Designing an antibody Fv against a Clostridium ATP synthase delta/epsilon chain protein

The target is an ATP synthase delta/epsilon chain alpha-helix domain-containing protein from Clostridium, or possibly one domain of it.

Target sequence: MSSTFKMQIITPEKTAFDGDIQSITVQTGEGYIELMARHESILLKTLPTIAKVILGDGTKAEYFISGGIAKFEGNELKLCVGALETKEDIDLGRAKEAKDRAEKRLKESNWNEKRAQAALQRSILRIRLKEQ

Starting antibody Fv: VH: EVQLVESGGGLIQPGGSLRLSCAASGLWVFLNYMSWVRQAPGKGLEWVSVIDTDGDTNYADSVKGRFTISRDNSKNTLYLQMNSLRAEDTAVYYCARDKDEGDSWGQGTLVTVSS VL: DIQMTQSPSSLSASVGDRVTITCQASQDISDVLNWYQQKPGKAPKLLIYDADHLETGVPSRFSGSGSGTDFTFTISSLQPEDIATYYCQQDFRLPLTFGQGTRLEIK

The predicted pose of the binder on its target:
Amino acid sequence: MSSTFKMQIITPEKTAFDGDIQSITVQTGEGYIELMARHESILLKTLPTIAKVILGDGTKAEYFISGGIAKFEGNELKLCVGALETKEDIDLGRAKEAKDRAEKRLKESNWNEKRAQAALQRSILRIRLKEQ
Amino acid sequence: EVQLVESGGGLIQPGGSLRLSCAASGLWVFLNYMSWVRQAPGKGLEWVSVIDTDGDTNYADSVKGRFTISRDNSKNTLYLQMNSLRAEDTAVYYCARDKDEGDSWGQGTLVTVSS
Amino acid sequence: DIQMTQSPSSLSASVGDRVTITCQASQDISDVLNWYQQKPGKAPKLLIYDADHLETGVPSRFSGSGSGTDFTFTISSLQPEDIATYYCQQDFRLPLTFGQGTRLEIK
């Protein structure tokens, strides 16, 4: 039996998740990190990923999250991200178009190569979640 | 819905300083490429500055060394600190999000630099 | 710096006319070109990105074409609400640069 903690995932438009969970795995600049009950206080930047969540009842959920900031404090997690998307939320056609555009921009050596790399990563993750 | 609201414009003498603010809702400033674009009265558009998601900044040559773009993530607000203002800096200043995440512009704030 | 030159500087046309505005870049910018509409007293609004992609919510009478250095913006049937100044803008290299604008009026 695993302990739980409260998680809120906040997008600019709404609180997209609010509930008790057992764990969440997110990606950081130093790799993946699993946050669990009673984790030490931490503030970190998260990268786009398919976040793996073990819900309070032990069932597993997966979400595409864009980048953001995670704050764990007082046995509560607040995650501020640009987007949270389920498989149902993803439009595969748009994700493939975004991938093609990002790949083209990377070949052109324009000033915005970092943005194109980030857009490519997001599109690949959306496609992966949608097609699994 | 995205809203960008600029403030802080006004009348200032040459050599003075102003700080412009752009309050955002419907987007996180720190997750977007954010720009300032200005338009002198009766003239065309001129790009001024950009800040990327890593916080790296770039400036037009006409403002480099005098203007500083920044943000405050806790307030979800973009700033433009304008020092050593000149008459040619007179313009409406727009805050804008880069088109990759969807086009968004504020309605602008007027800066008048007059002796 | 990449110079963006629009033609014409101003244009007068009747409702229903086909309107064409051109934009020339001083060097190759691939298709990394945007078209903005600015109505009097308002902020610019993106109509077209990547030279020929229509932004969401923009009427289909607007279109764009071109690659490299020569670009064209077209309104297939001019409407009264299309009174505006139109700007091309390259996003290929810093500094980002705009054309000088084309002021469109109704006869």

The site has two parts. On the target's strands and adjoining loops, Ile10, Pro12, Gly68, Ile69, Cys80 and Val81 form a largely nonpolar patch that meets CDR-H1. In its helical region, Trp111 sits on a loop near the positively charged Arg101, Lys114 and Arg115, facing both antibody chains.

Antibody residues are marked VH or VL and numbered sequentially along each chain. All structures and binding outcomes here come from computation, not measurement. Each variant is built on and compared with the parent, the best design so far, and its substitutions are kept only if it improves on that parent.

1. What happens with phenylalanine in place of VH Trp28 and glutamate in place of VH Phe30? Result: the pair is predicted to be strongly deleterious. In CDR-H1, the tryptophan covers target Ile10, Thr11, Pro12 and Cys80 and hydrogen-bonds to the Val81 backbone, whereas phenylalanine reaches only Cys80. The glutamate keeps target Ile69 but loses Gly68. A smaller ring and a new charge both seem ill suited to this nonpolar patch.

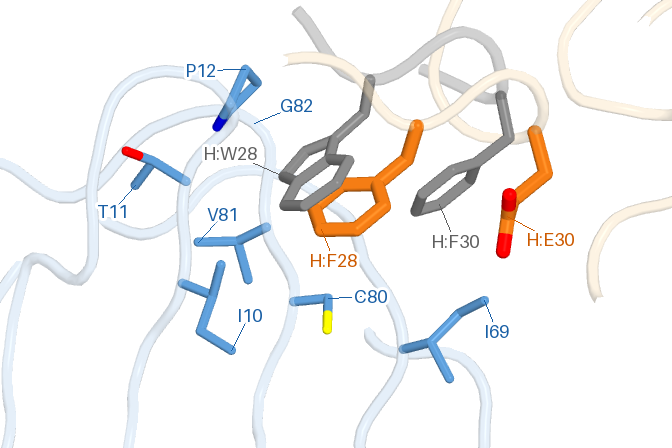
Phenylalanine in place of VH Trp28 and glutamate in place of VH Phe30, with old side chains gray, new ones orange and target residues, including Pro12, Ile69 and Cys80, blue. Dashes in these pictures mark polar contacts in a single prediction; a bond that most other predictions lack is treated as absent in the text.

2. How about alanine in place of VH Val50 and lysine in place of VL Arg93? Result: this variant is expected to be a weaker binder. The CDR-H2 valine rests against target Trp111, a contact the shorter alanine cannot hold. Either residue at VL 93 only grazes Trp111, so the lost packing is the likelier cause.

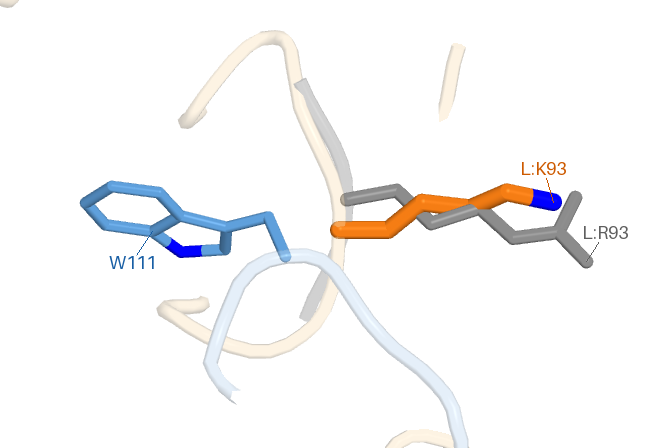
Lysine in place of VL Arg93, beside target Trp111.

3. What follows from arginine in place of VH Lys99 and tyrosine in place of VL Asp91? Result: the pair is predicted to be beneficial, and this variant becomes the parent. In CDR-H3, the lysine sits near the like charge of target Arg101, while the arginine instead makes a backbone hydrogen bond with Arg115. In CDR-L3, tyrosine keeps a backbone hydrogen bond to target Trp111 but gives up aspartate's side-chain bond to it and the salt bridge to Arg115. These contacts do not reveal which substitution helps.

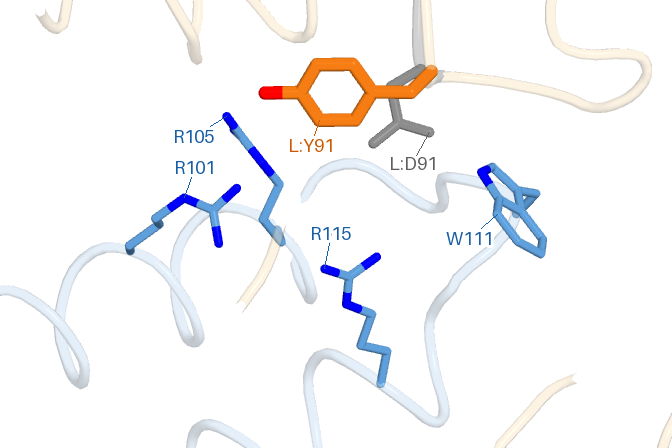
Tyrosine in place of VL Asp91, with target Arg101, Arg105, Trp111 and Arg115.

4. What does histidine in place of VL Phe92 do? Result: it is predicted to be neutral and is not kept. Histidine trades packing on target Asn110 for hydrogen bonding to it and packing on Glu108, while the main-chain bond to Trp111 persists. Elsewhere, VH Trp28 loses its packing against target Val81. The gains and losses appear to cancel.

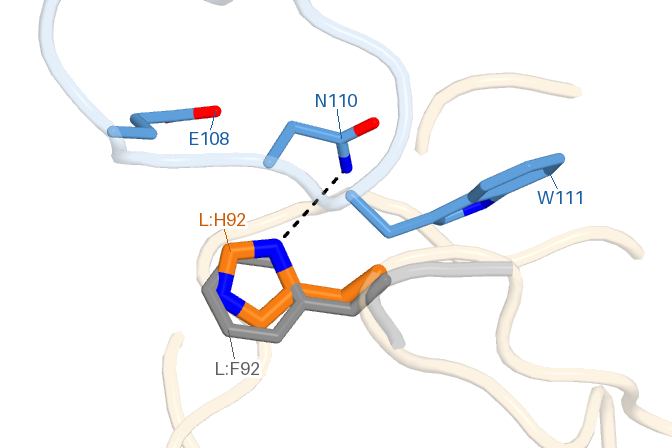
Histidine in place of VL Phe92, with target Glu108, Asn110 and Trp111.

5. How does glycine in place of VL Asp31 fare? Result: it is expected to reduce affinity sharply. This CDR-L1 aspartate forms salt bridges with target Lys104 and Arg105, and glycine makes no lasting contact. Those attractions apparently outweigh any repulsion from nearby target Glu108, though glycine may also loosen the loop.

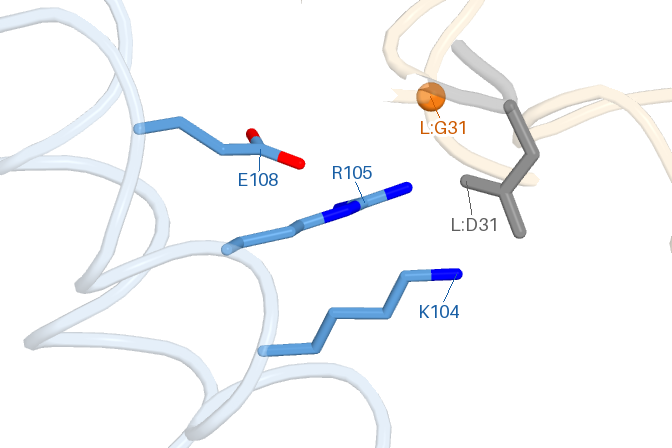
Glycine in place of VL Asp31, with target Lys104, Arg105 and Glu108.

6. What is the effect of tyrosine in place of VH Asn58? Result: it is expected to enhance affinity and joins the parent. The CDR-H2 asparagine has no stable contact, while the larger aromatic ring reaches target Trp111. VL Leu96 loses its packing on that tryptophan and VL Tyr91 its backbone bond to it, but the new contact seems to more than compensate.

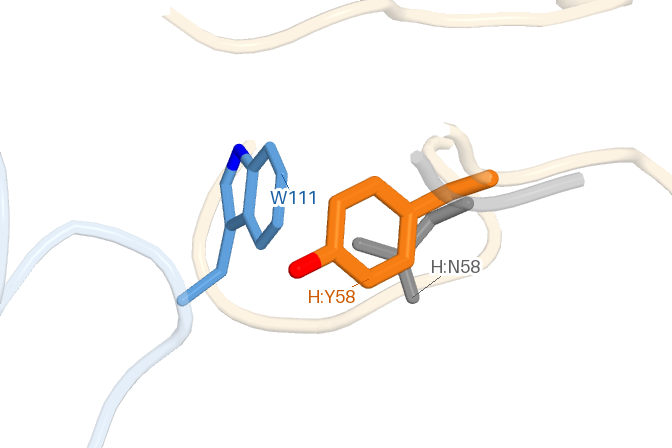
Tyrosine in place of VH Asn58, beside target Trp111.

7. What about tyrosine in place of VH Asp98 and aspartate in place of VL Leu94? Result: the combination is computed to be highly unfavorable. Tyrosine lies against target Trp111 and Arg115 and hydrogen-bonds to the latter, but the salt bridge to Arg115 is gone. The new VL aspartate still meets Trp111, putting a charge where a hydrophobic side chain was. VH Trp28 also loses target Ile10 and Cys80, so several changes could contribute.

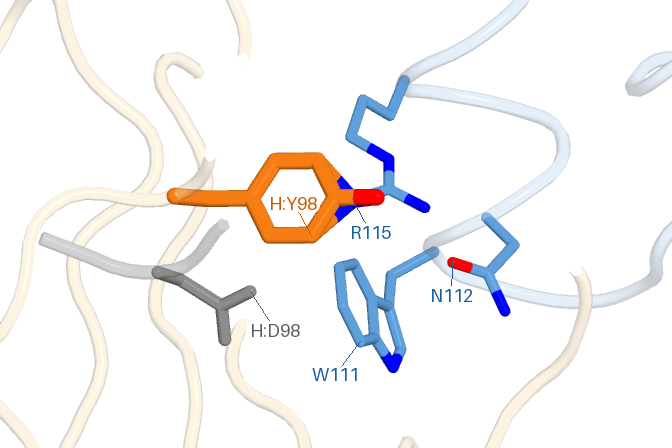
Tyrosine in place of VH Asp98, with target Trp111, Asn112 and Arg115.

8. What comes of isoleucine in place of VH Tyr33 and arginine in place of VH Tyr58? Result: a much weaker binder is expected. Both tyrosines press against target Trp111 and neither replacement does, although isoleucine keeps contact with Arg115. VL Tyr91 and VL Leu96 regain their contacts with Trp111, which seems a poor exchange for the aromatic rings.

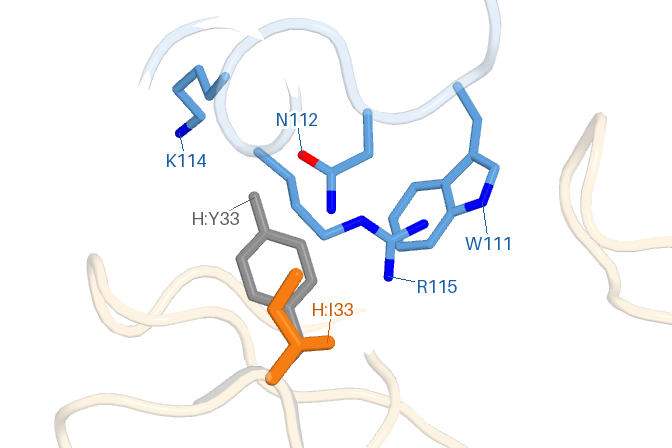
Isoleucine in place of VH Tyr33, with target Trp111, Asn112, Lys114 and Arg115.

9. How do leucine in place of VH Phe30 and glutamate in place of VL Asp50 perform? Result: together they are predicted to be strongly deleterious. Leucine touches target Lys45 and Ile69 but leaves Gly68. In CDR-L2, glutamate keeps the salt bridge to target Arg101 but loses the packing against it and the bridge to Arg105. Among other shifts, VH Asp100 loses its own bridge to Arg101. Shape and reach may matter here even when chemical character is preserved.

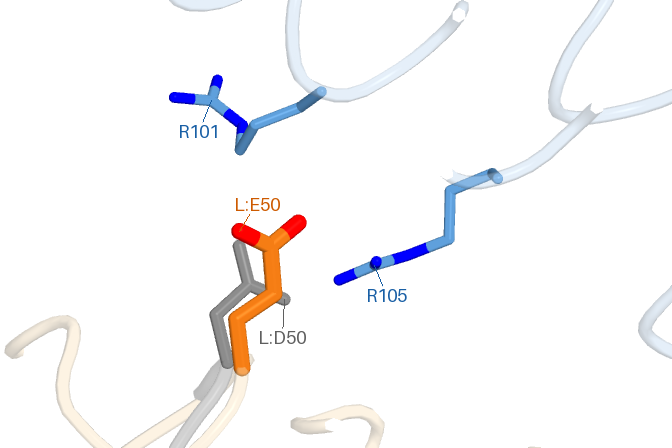
Glutamate in place of VL Asp50, with target Arg101 and Arg105 and the old binder overlaid on the new pose.

10. What happens with isoleucine in place of VH Phe30 and threonine in place of VH Asp52? Result: they are expected to reduce affinity greatly. Isoleucine only brushes target Ile69, where phenylalanine covers both Gly68 and Ile69. Uncharged threonine loses the salt bridge to target Lys114, and the bridge from VH Asp56 goes too. The cost probably comes from both parts of the site.

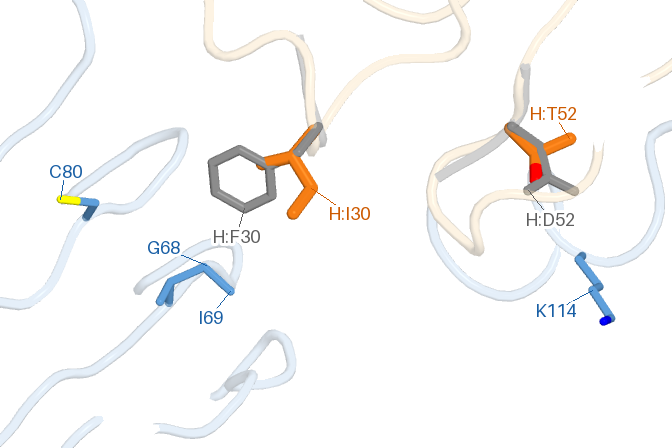
Isoleucine in place of VH Phe30 and threonine in place of VH Asp52, with target Gly68, Ile69, Cys80 and Lys114.

11. What do tyrosine in place of VH Trp28 and aspartate in place of VL Tyr91 bring? Result: this pair is computed to be very unfavorable. The new tyrosine stays on the nonpolar patch, but no longer packs against target Ile10, and its hydrogen bond goes to the backbone of Ile10 instead of Val81. Aspartate restores its original bonds to target Trp111 and Arg115, dropping the backbone bond to Asn112. Tryptophan's broader ring may fit better, but the contacts do not readily explain so large a loss.

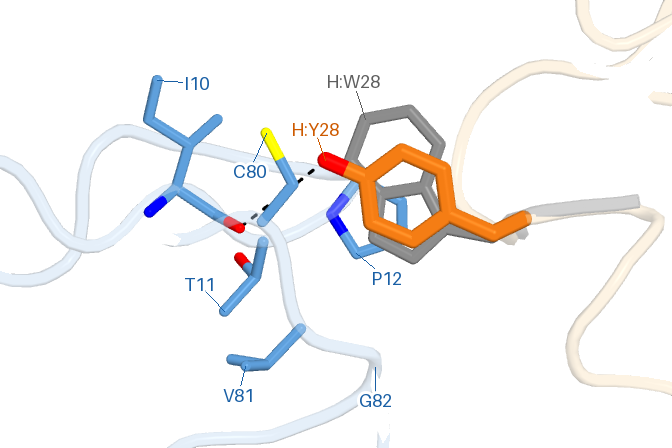
Tyrosine in place of VH Trp28, with target Ile10, Thr11, Pro12, Cys80 and Val81.

12. How about glutamate in place of VH Phe30 together with tyrosine in place of VH Asp98? Result: this variant is expected to be a far weaker binder. In the parent, the phenylalanine covers target Gly68 and Ile69, and the aspartate pairs with Arg115. The variant cannot be placed reliably on the target, so its contacts are unknown, though each substitution has already appeared in an unfavorable pair.

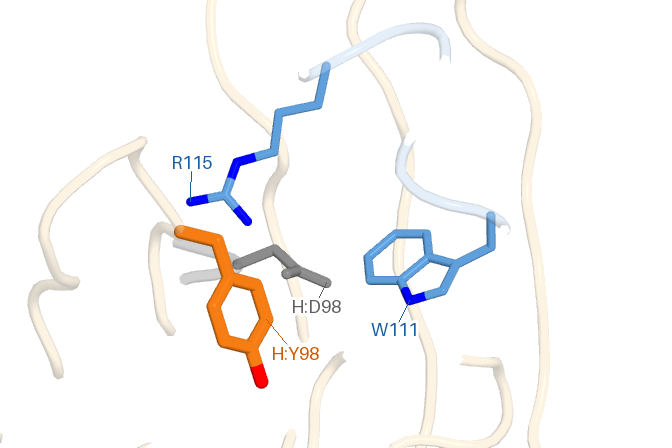
Tyrosine in place of VH Asp98, with target Trp111 and Arg115.

13. What follows from aspartate in place of VL Tyr49 and arginine in place of VL Tyr91? Result: the pair is predicted to be deleterious. The framework tyrosine at VL 49 skims target Arg101, and aspartate finds no steady partner. At VL 91, the backbone bond moves from target Asn112 to Trp111, and arginine brings positive charge near Arg115. That repulsion may contribute, as may a lost salt bridge between VH Asp54 and target Lys45.

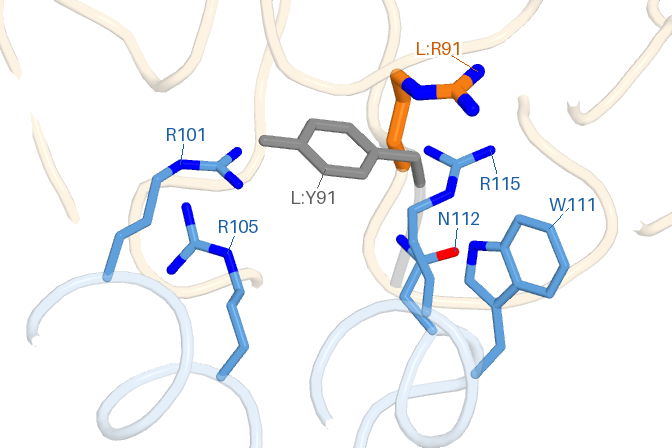
Arginine in place of VL Tyr91, with target residues including Trp111, Asn112 and Arg115.

14. What is the effect of isoleucine in place of VH Leu31 and phenylalanine in place of VH Tyr58? Result: they are expected to reduce affinity substantially. Leucine nestles against target Gly67, Gly68 and Val81, while isoleucine, branched nearer the backbone, makes only glancing contact with the patch. Phenylalanine does not hold target Trp111, hinting that tyrosine's hydroxyl helps position the ring, though the two effects cannot be separated.

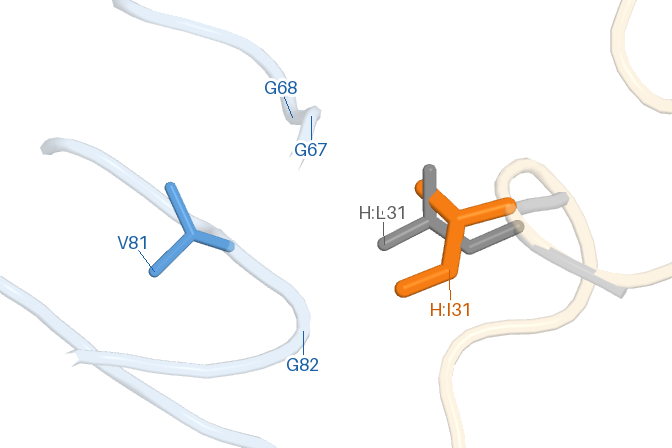
Isoleucine in place of VH Leu31, with target Gly67, Gly68, Val81 and Gly82.

15. How do tyrosine in place of VL Val32 and serine in place of VL Arg93 fare? Result: the pair is computed to be favorable, and both enter the parent. In CDR-L1, valine touches only target Arg105, while tyrosine also lies along Glu108, Asn110 and Asn112 and hydrogen-bonds to Glu108 and Asn110. Serine hardly touches the target, but removes a positive charge near a basic surface. The tyrosine looks the likelier contributor, and the gain comes despite VH Arg99 now lying near target Arg101.

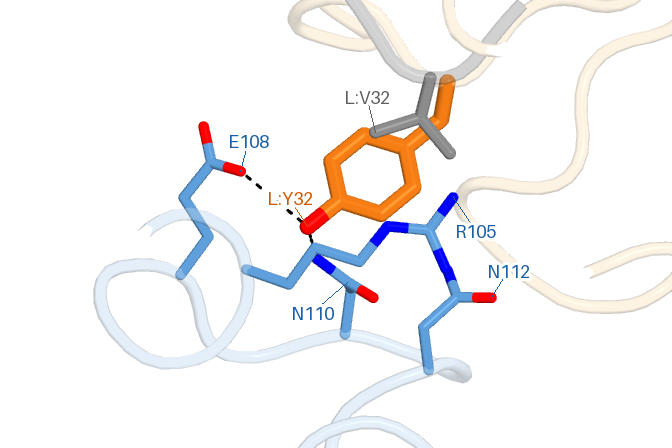
Tyrosine in place of VL Val32, with target Arg105, Glu108, Asn110 and Asn112.

16. What comes of lysine in place of VH Arg99 and valine in place of VL Tyr32? Result: these reversions are predicted to be strongly deleterious. Lysine loses the backbone hydrogen bond with target Arg115, and valine keeps Arg105 but gives up Glu108, Asn110 and Asn112. VL Ser93 is still present, so it apparently cannot make up for these losses.

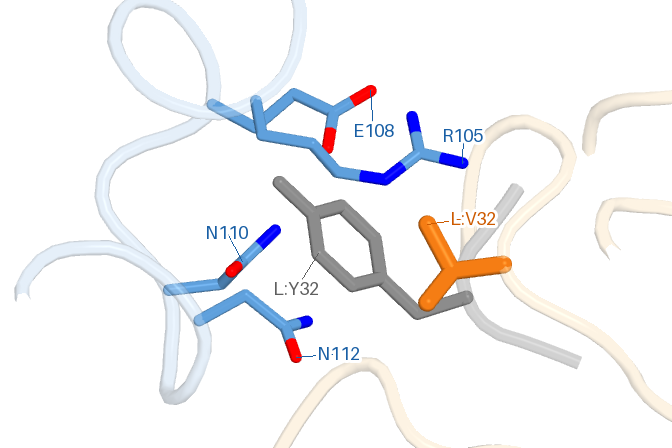
Valine in place of VL Tyr32, with target Arg105, Glu108, Asn110 and Asn112.

17. What happens with asparagine in place of VH Tyr58 and aspartate in place of VL Tyr91? Result: a weaker binder is expected, and the parent stands. Asparagine gives up the packing on target Trp111, which VL Leu96 touches again. Aspartate keeps the backbone bond to target Asn112 and adds one to Trp111, while VL Phe92 loses its own. The outcome fits the benefit of VH Tyr58 in variant 6, leaving the share of VL 91 uncertain.

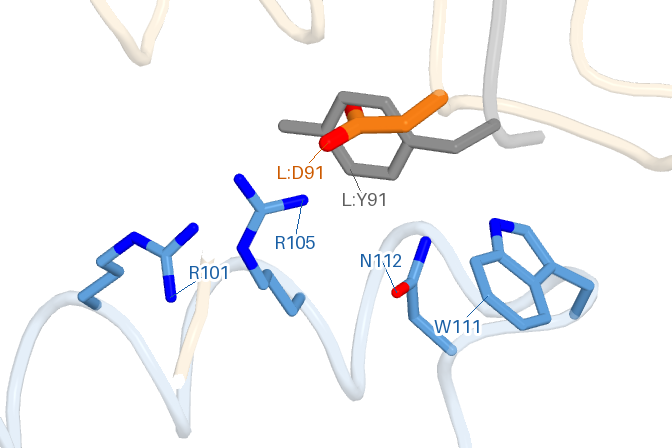
Aspartate in place of VL Tyr91, with target Arg101, Arg105, Trp111 and Asn112.

The best design overall is variant 15: VH: EVQLVESGGGLIQPGGSLRLSCAASGLWVFLNYMSWVRQAPGKGLEWVSVIDTDGDTYYADSVKGRFTISRDNSKNTLYLQMNSLRAEDTAVYYCARDRDEGDSWGQGTLVTVSS VL: DIQMTQSPSSLSASVGDRVTITCQASQDISDYLNWYQQKPGKAPKLLIYDADHLETGVPSRFSGSGSGTDFTFTISSLQPEDIATYYCQQYFSLPLTFGQGTRLEIK

It carries tyrosine in place of VH Asn58, arginine in place of VH Lys99, tyrosine in place of both VL Val32 and VL Asp91, and serine in place of VL Arg93. Its interface is modelled with confidence, and it is expected to be a much stronger binder than the starting Fv.

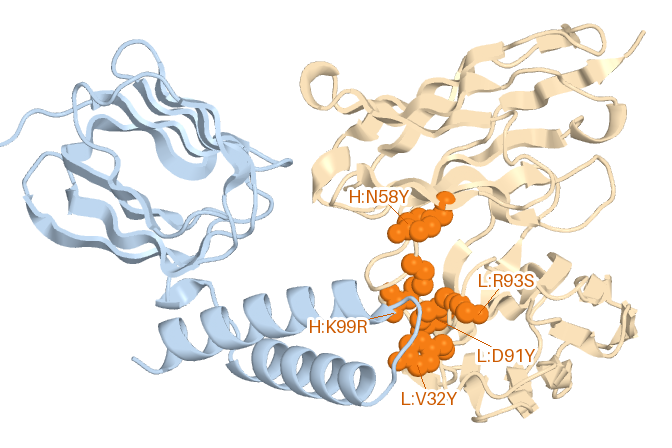
The whole final complex, with the target pale blue, the binder pale orange and side chains that differ from the start as orange spheres.

On the target's nonpolar patch, the predictions favor large, well-fitted hydrophobic side chains: VH Trp28, VH Phe30 and VH Leu31. Around target Trp111 they favor aromatic and aliphatic packing from VH Tyr33, VH Val50, VH Tyr58 and VL Leu94, with VL Tyr32 adding a ring and hydrogen bonds along the same loop. VH Arg99 and VL Tyr91 are favored as a pair.

For the target's lysines and arginines, the predictions favor aspartates at VH 52, VH 98, VL 31 and VL 50, although VL Asp31 shows no steady contact in the final model. Only VH Tyr58 and VL Asp31 are supported by single substitutions, and the other preferences are inferred from pairs. The changes to avoid are removing those acids, placing charge against the nonpolar patch or Trp111, and adding positive charge beside target Arg115. Even conservative swaps in CDR-H1 call for caution, since every variant that alters this loop is predicted to bind far more weakly.